Changing a minibinder against Yersinia SprT

The target is the protein SprT from Yersinia enterocolitica serotype O:8 / biotype 1B, or possibly one domain of it. The site combines helices and loops, with aromatic and other nonpolar side chains beside a positively charged lysine and arginine.

Target sequence: MSSLRIPIALQQAVMRCLRHKLQLANQHLGTDYPEPKINYHQRGTSAGSAYLQSFEIRLNPVLLLENQQPFIDEVVPHELAHLLVYRQFGRVPPHGKEWRWMMEHVLQVPASRTHQFAVTSVRSKTFNYQCKCQQHALTIRRHNKVQRGESEYRCRECGEKLQFVAKKTC

Starting minibinder, 71 residues: MTEREFEERMFRKEDRLFAALMARLFRIRRRLRLSRAEFRAFQRPMVAEFNRQFRPYYRRARARFRRRRRR

Predicted starting complex, target first:
């Protein structure tokens, strides 16, 4: 069982992407690299991190929750490529030709120099929820608890359960 | 052509040549049935040589590009 409180469906989507790309890599490289460990403890504005020696990936849970499949499709291969480049080439520049080759020719993903998921600090962000009478702004902590299924919150005025509003502008 | 366009063209050329090198190295690995350790020992000097050859090629191309911009 994962120690992370990300909804099961998103965790499964992360693992499907990881396993698919790892399979492509092992087929292309003629290797049997193991499945890296993934956790959801990356903090701040970074989308993720690759821990080369321990063969681990950390993903930003707030950005994952905010961006779902597009985040998965961009960030999981990006971090996997760092792990594989280290195994194949040793220490090289992190976004150099080896990494770009791994991304484009092995993992079949465009090698963008810039993550499109550069967002403001996760501590300053609020998330819109609504009930039948009004909108509510939840902190990142409360939002994450709701998305993990650990909490629900109710409107003080109408008593209805708050529902997340993903894309409404104010 | 701008300096940014020149650098992007050189970047794409390096990537294409490197991909060709890697494809050749993996064909050799398969033909000779090299282990992972053997392949890494073989790959390392080949990649180092690629770097040694590409660097002066880039410098000459940049010099020609800068001369043409002055004319």
């Amino acid at each position: 069982m994962s120690s992370l409180r990300i909804p099961i469906a998103l965790q499964q989507a992360v693992m499907r992407c990881l396993r698919h790309k790892l399979q492509l890599a092992n087929q292309h490289l003629g290797t049997d690299y193991p499945e890296p460990k993934i956790n959801y403890h990356q903090r701040g504005t970074s989308a993720g991190s690759a821990y080369l020696q321990s063969f681990e990936i950390r993903l930003n849970p707030v950005l994952l929750l905010e961006n779902q499949q597009p985040f998965i499709d961009e960030v999981v291969p990006h971090e996997l490529a760092h792990l594989l480049v280290y195994r194949q080439f040793g220490r090289v520049p992190p976004h150099g030709k080896e990494w770009r080759w791994m991304m484009e020719h092995v993992l079949q993903v465009p090698a963008s120099r810039t993550h499109q998921f550069a967002v403001t600090s996760v501590r300053s962000k609020t998330f819109n929820y609504q009930c039948k009478c009004q909108q509510h702004a939840l902190t990142i902590r409360r939002h994450n608890k709701v998305q993990r299924g650990e909490s629900e919150y109710r409107c003080r005025e109408c008593g209805e359960k708050l529902q997340f509003v993903a894309k409404k502008t104010c | 052509m701008t300096e940014r366009e020149f650098e992007e063209r050189m970047f794409r050329k390096e990537d294409r040549l490197f991909a060709a090198l890697m494809a050749r190295l993996f064909r050799i690995r398969r033909r000779l049935r090299l282990s992972r350790a053997e392949f890494r020992a073989f790959q390392r000097p080949m990649v180092a040589e690629f770097n040694r050859q590409f660097r002066p090629y880039y410098r000459r191309a940049r010099a020609r590009f800068r001369r043409r911009r002055r004319r």

The binder meets the site with two helices. All structures and binding outcomes described here are computed predictions, not measurements. Each mutant is made from and compared with the current lead, which at first is the starting design.

1. Does Met22→Val, at a first-helix position resting against the target's Phe89 and Trp101, make this binder stickier? No, it is predicted to be far less sticky. Valine keeps Trp101 but loses Phe89, and the binder's Asp15 loses its salt bridge to the target's Arg100. The short, branched side chain probably cannot span both aromatic rings, and Met22 stays.

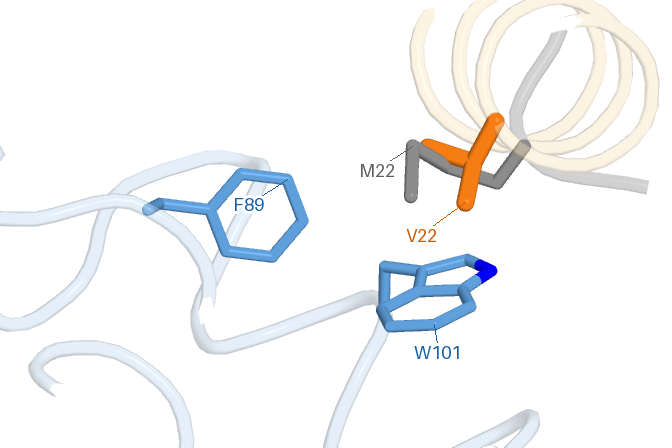
Met22→Val beside the target's Phe89 and Trp101, with the old side chain gray, the new one orange and target residues blue. Throughout, dashed lines are the polar contacts of just the one model drawn; some don't hold up in repeat predictions, and the text doesn't count them.

2. Should I expect Phe50→Trp, which replaces a second-helix ring lying against the target's Lys97, to boost binding? No, expect a slight decline. Tryptophan still touches Lys97, so its extra bulk appears to add nothing useful, although the contacts do not explain the small loss. Phe50 stays.

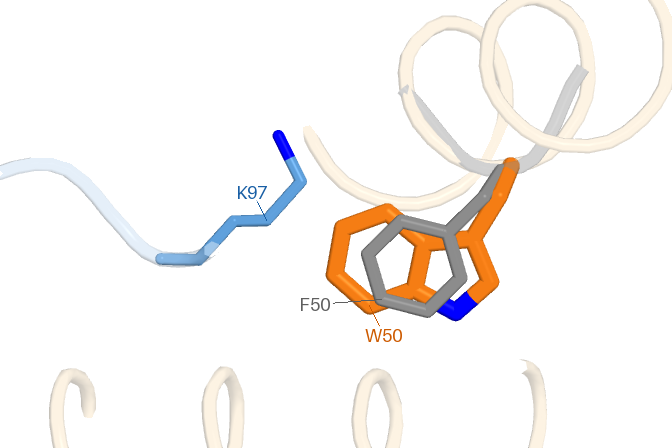
Phe50→Trp with the target's Lys97.

3. Judge Arg9→Met/Met22→Phe, where Arg9 has no steady target partner and Met22 touches the target's Phe89 and Trp101: does binding drop? Yes, predicted binding drops sharply, and the binder can no longer be placed reliably. A rigid ring at position 22 may crowd the target's aromatics, but the effects of the two changes cannot be separated. Neither is kept.

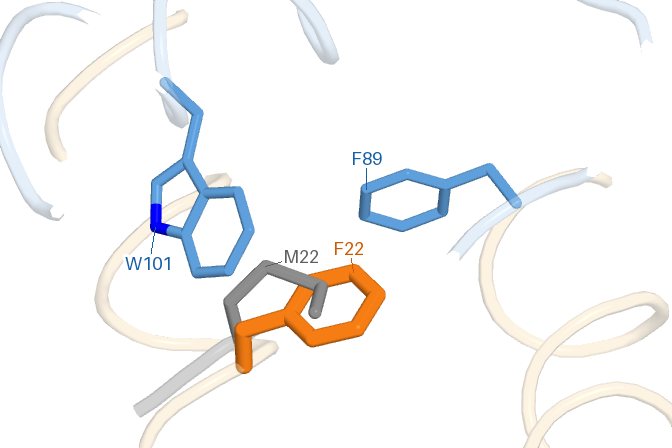
Met22→Phe near the target's Phe89 and Trp101.

4. Does Ala19→Tyr, which enlarges a first-helix residue touching the target's His105, make the binder stickier? No, it is modelled as about equally sticky. Tyrosine keeps His105, reaches the target's Trp101 and hydrogen-bonds to its Glu104. The binder's Asp15 meanwhile fits less closely against the target's Arg100, which may offset those gains. The current lead keeps alanine.

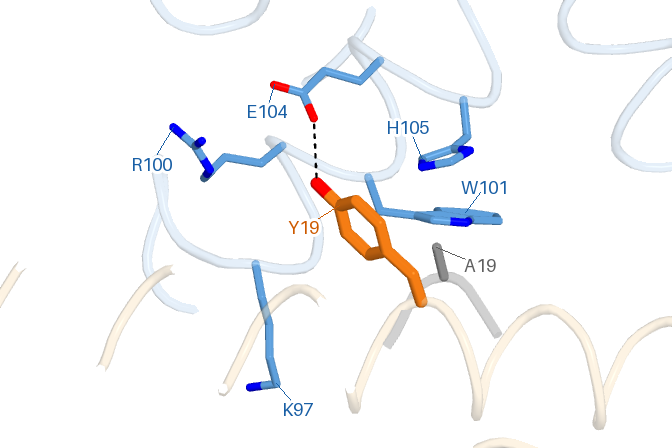
Ala19→Tyr among the target's Lys97, Arg100, Trp101, Glu104 and His105.

5. Should I expect Phe11→Glu, at a first-helix position leaning on the target's Arg100, to boost binding? Yes, a boost is predicted. Glutamate still lies along the arginine and adds a salt bridge to it, so pairing opposite charges is the likely benefit. This mutant becomes the current lead.

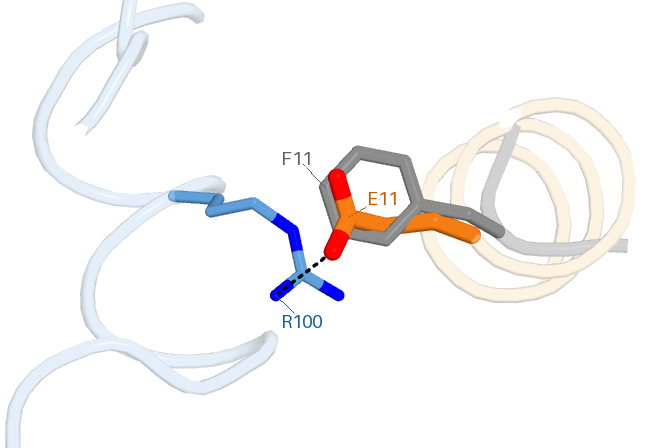
Phe11→Glu beside the target's Arg100.

6. Judge Phe39→His, at a second-helix position that only grazes the target's Gln88: does binding drop? No, it holds steady in the prediction. Histidine finds no lasting partner, suggesting that this position is peripheral. Elsewhere, the binder's Glu14 pairs with the target's Lys97 and the binder's Val47 meets the target's Phe89, without evident benefit. The change is set aside.

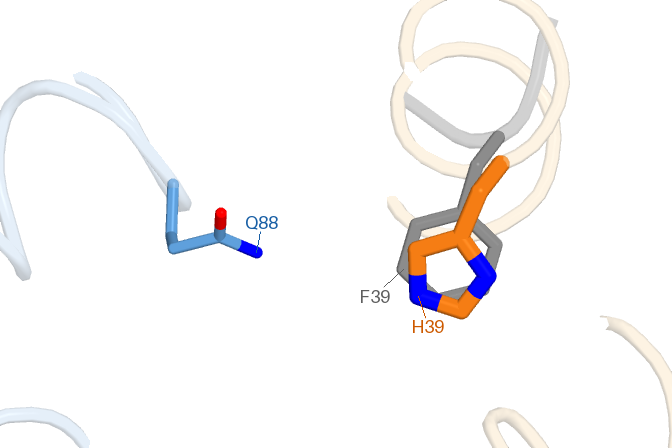
Phe39→His with the target's Gln88.

7. Does Glu11→Tyr, replacing the glutamate paired with the target's Arg100, make the binder stickier? No, it is predicted to be less sticky. Tyrosine rests on Arg100 but cannot form a salt bridge, and the binder's Asp15 now sits near the target's like-charged Glu104. Either could contribute to the loss in this design, and Glu11 stays.

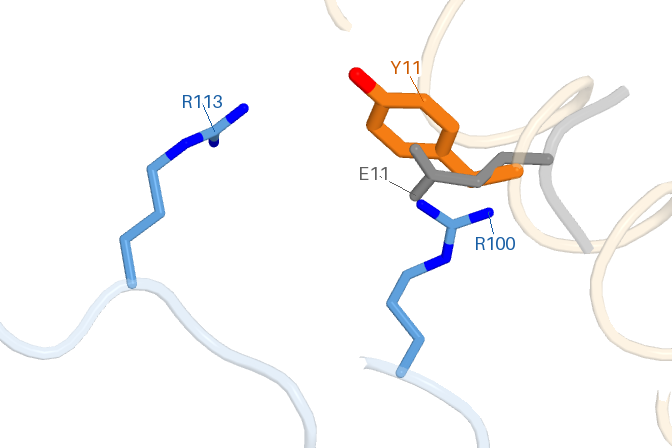
Glu11→Tyr near the target's Arg100 and Arg113.

8. Should I expect a boost from Asp15→Gly/Asn51→Trp, given that Asp15 forms a salt bridge with the target's Arg100 and Asn51 hydrogen-bonds to its Lys97? No, expect a steep decline, with no dependable bound arrangement. Glycine removes a charge and tends to loosen helices, while tryptophan puts a bulky ring in place of a small polar group. Either or both could be responsible, and neither is carried forward.

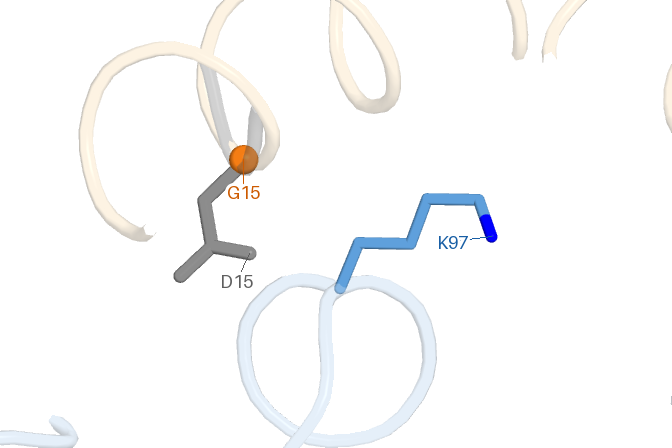
Asp15→Gly with the target's Lys97, the old binder laid onto the new pose.

9. Judge Glu14→Tyr/Asn51→Gln, where Glu14 lies against the target's Lys97 and pairs with its Arg100, and Asn51 hydrogen-bonds to that lysine: does binding drop? Yes, computed binding falls a long way, and the binder's placement becomes uncertain. Both helices are altered where they meet Lys97, so this mutant alone cannot show which change matters. The current lead stands.

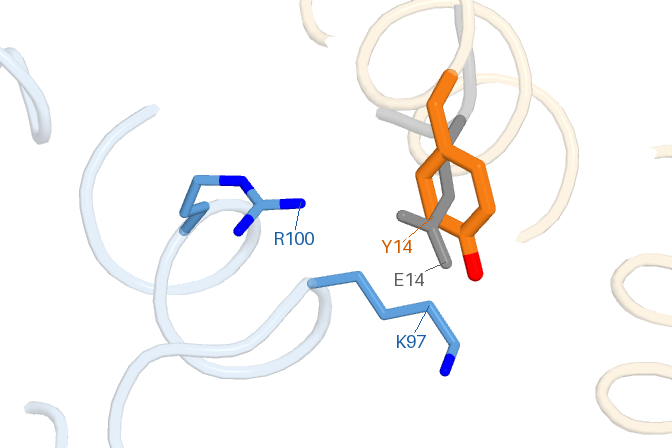
Glu14→Tyr beside the target's Lys97 and Arg100.

10. Does Glu14→Tyr alone, at the same position next to the target's Lys97 and Arg100, make the binder stickier? No, it is predicted to be far less sticky, again without a trustworthy placement. This change is therefore enough for a large loss even with Asn51 intact. An acid probably suits these two positive side chains much better than a bulky neutral ring, and Glu14 stays.

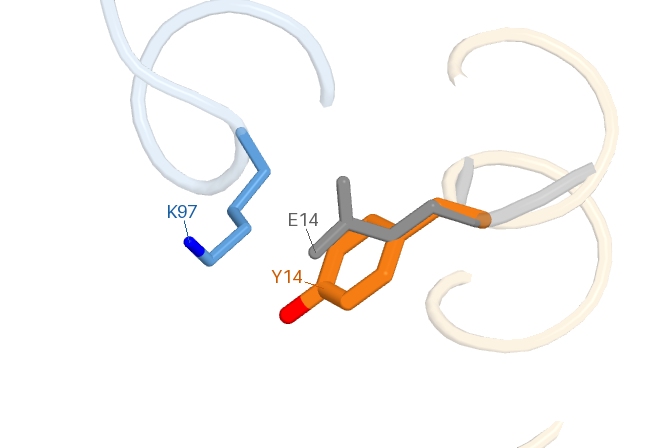
Glu14→Tyr with the target's Lys97, the old binder superimposed on the new pose.

11. Should I expect Arg36→Gln, at a second-helix position salt-bridged to the target's Asp32, to boost binding? Yes, a slight boost is predicted. Glutamine gives up the salt bridge and settles against the target's Thr31. A shorter, neutral side chain may fit this loop more comfortably, and an exposed salt bridge is often worth little. This mutant becomes the current lead.

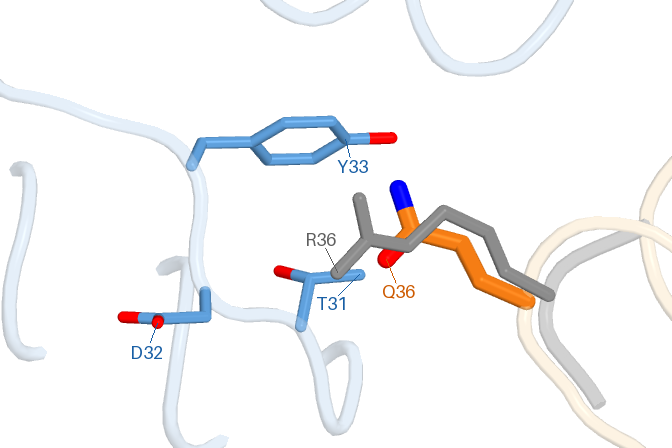
Arg36→Gln by the target's Thr31, Asp32 and Tyr33.

12. Judge Arg40→Asp/Phe50→Glu, where Arg40 rests on the target's Gln88 and Phe50 on its Lys97: does binding drop? Yes, it is predicted to drop. Asp40 hardly reaches Gln88, Glu50 has no steady partner, and the binder's Glu14 loses its salt bridge to the target's Arg100. New first-helix contacts with the target's His28 and Gln88 apparently do not compensate. Lost packing at either changed position could be the cause, and both changes are dropped.

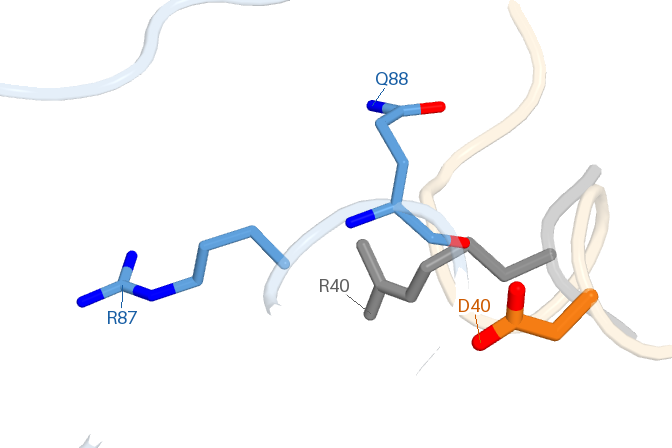
Arg40→Asp near the target's Arg87 and Gln88.

13. Does Phe26→Leu/Arg29→Lys make the binder stickier, when Phe26 touches the target's Leu29 and Trp101, and Arg29 hydrogen-bonds to the target's backbone at Leu29 and Gly30? Yes, it is modelled as stickier. Leucine keeps both nonpolar partners, and lysine keeps the backbone bonds while no longer lying against Gly30. The binder's Gln36 also takes over from its Gln43 in making a hydrogen bond to the target's Gln88. The smaller side chains may let the helices seat better, though neither change can be credited alone. Both enter the current lead.

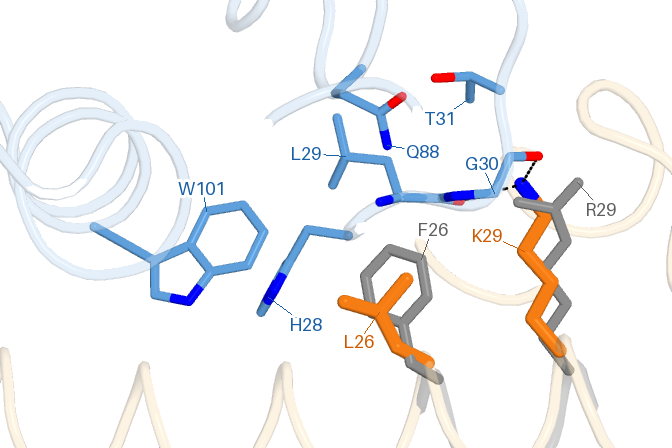
Phe26→Leu/Arg29→Lys among the target's His28, Leu29, Gly30, Thr31, Gln88 and Trp101.

14. Should I expect a boost from Glu11→Gln/Leu17→Gly, where Glu11 pairs with the target's Arg100 and Leu17 makes no lasting target contact? No, expect essentially no change. Glutamine stays against Arg100 and hydrogen-bonds to it, perhaps standing in for the salt bridge, while Gly17 has no steady partner either. The binder's Glu14 also loses its bridge to Arg100 at no evident cost. Neither change is kept.

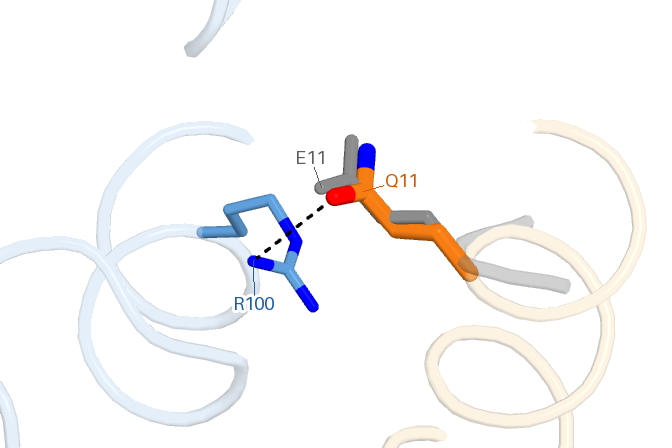
Glu11→Gln beside the target's Arg100.

15. Judge Gln43→Val, at a second-helix position that touches the target's Phe89 and hydrogen-bonds to the backbone of its Gln88: does binding drop? No, predicted binding holds steady. Valine keeps the Phe89 contact, while hydrogen bonds to Gln88 disappear both here and at the binder's Gln36. Covering the ring may matter more than those polar links. The current lead retains Gln43.

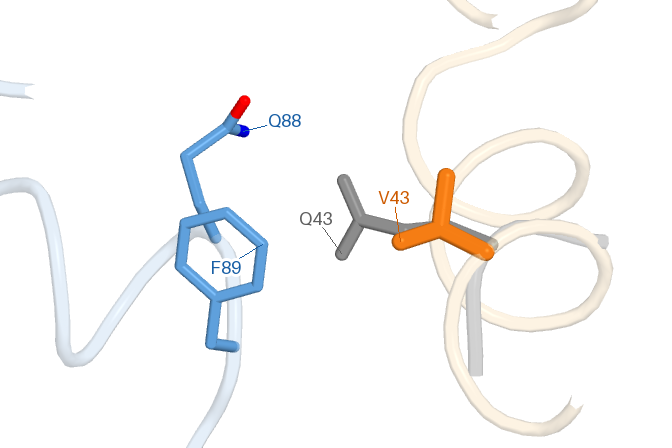
Gln43→Val with the target's Gln88 and Phe89.

16. Does Glu11→Tyr, again replacing a salt-bridge partner of the target's Arg100, make the current lead stickier now that it carries Leu26, Lys29 and Gln36? No, it is predicted to be about equally sticky. Tyrosine only brushes Arg100, yet the loss seen in mutant 7 does not recur. The intervening changes may have made this salt bridge less important, though the contacts do not establish that. Glu11 stays.

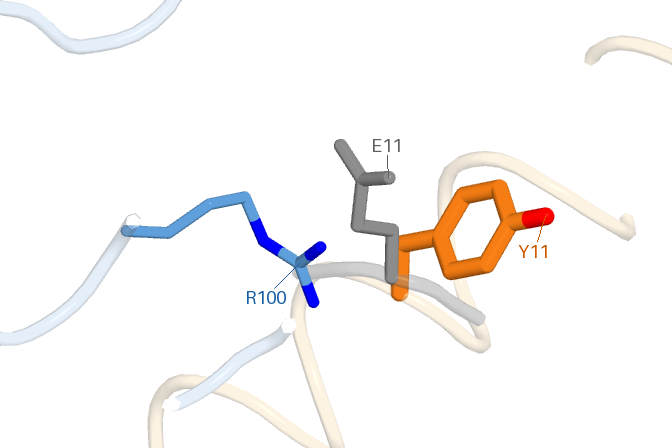
Glu11→Tyr next to the target's Arg100.

17. Should I expect Met22→Leu, against the target's Phe89 and Trp101, to boost binding? No, expect about the same binding. Leucine reaches both rings, as valine did not, which suggests that sufficient nonpolar reach is what counts here. Elsewhere, the binder gains polar contacts with the target's Arg113, Arg156 and Glu157, while its own Glu14 loses the bridge to the target's Arg100. Met22 is retained.

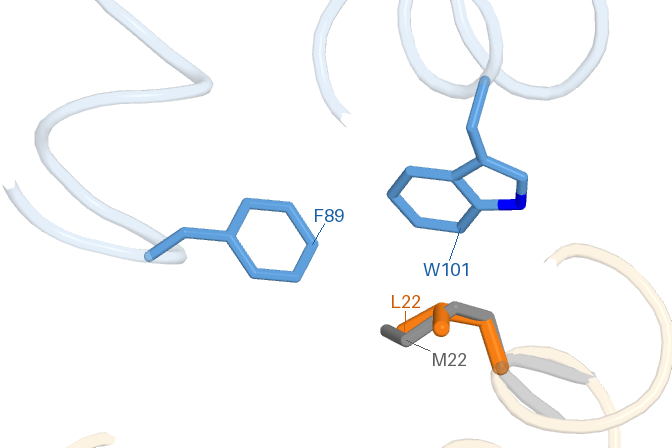
Met22→Leu with the target's Phe89 and Trp101, the old binder laid onto the new pose.

The best design is mutant 13, which carries Phe11→Glu/Phe26→Leu/Arg29→Lys/Arg36→Gln. It has a confidently modelled interface and is predicted to bind far better than the starting design.

Final sequence: MTEREFEERMERKEDRLFAALMARLLRIKRRLRLSQAEFRAFQRPMVAEFNRQFRPYYRRARARFRRRRRR

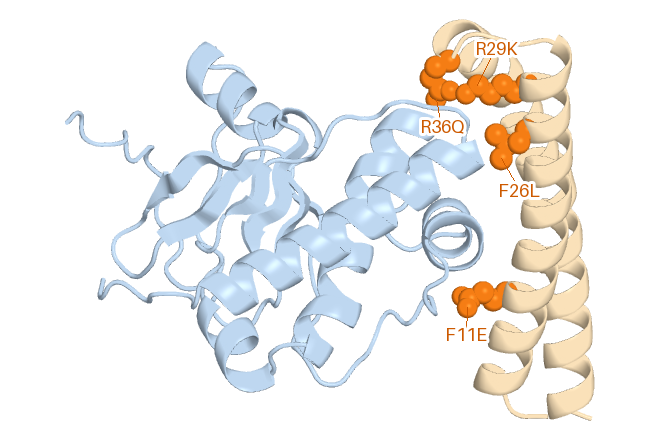
The whole final complex, with the target pale blue, the binder pale orange and the side chains that differ from the start as orange spheres.

The predictions favor a nonpolar strip on the binder's first helix, made of Phe18, Met22 and Leu26, covering the target's Phe89, Trp101 and Leu29. Position 22 accepts methionine or leucine, each of which reaches both aromatic rings. Phe18 is central to the modelled interface but is never varied, and alanine suffices at position 19.

Beside that strip, they favor acids at binder positions 11, 14 and 15, facing the target's Lys97 and Arg100. Glu14 is sensitive to replacement by tyrosine, although its bridge to Arg100 can come and go. Glu11 helps at first and appears more replaceable later, while the case for Asp15 rests on its contacts and a double change.

Near the target's loop at Gly30 and Thr31, the favored binder has Lys29, introduced together with Leu26, bonding to the backbone, and a neutral Gln36. Along the second helix it keeps Arg40 against the target's Arg87 and Gln88, glutamine or valine at position 43 against the target's Phe89, and Phe50 and Asn51 against its Lys97.

The predictions argue against valine at binder position 22, tyrosine at 14 and, mildly, tryptophan at 50. They also disfavor Arg9→Met/Met22→Phe, Asp15→Gly/Asn51→Trp and Arg40→Asp/Phe50→Glu as pairs. No change to a larger aromatic side chain improves predicted binding, even when it adds contacts.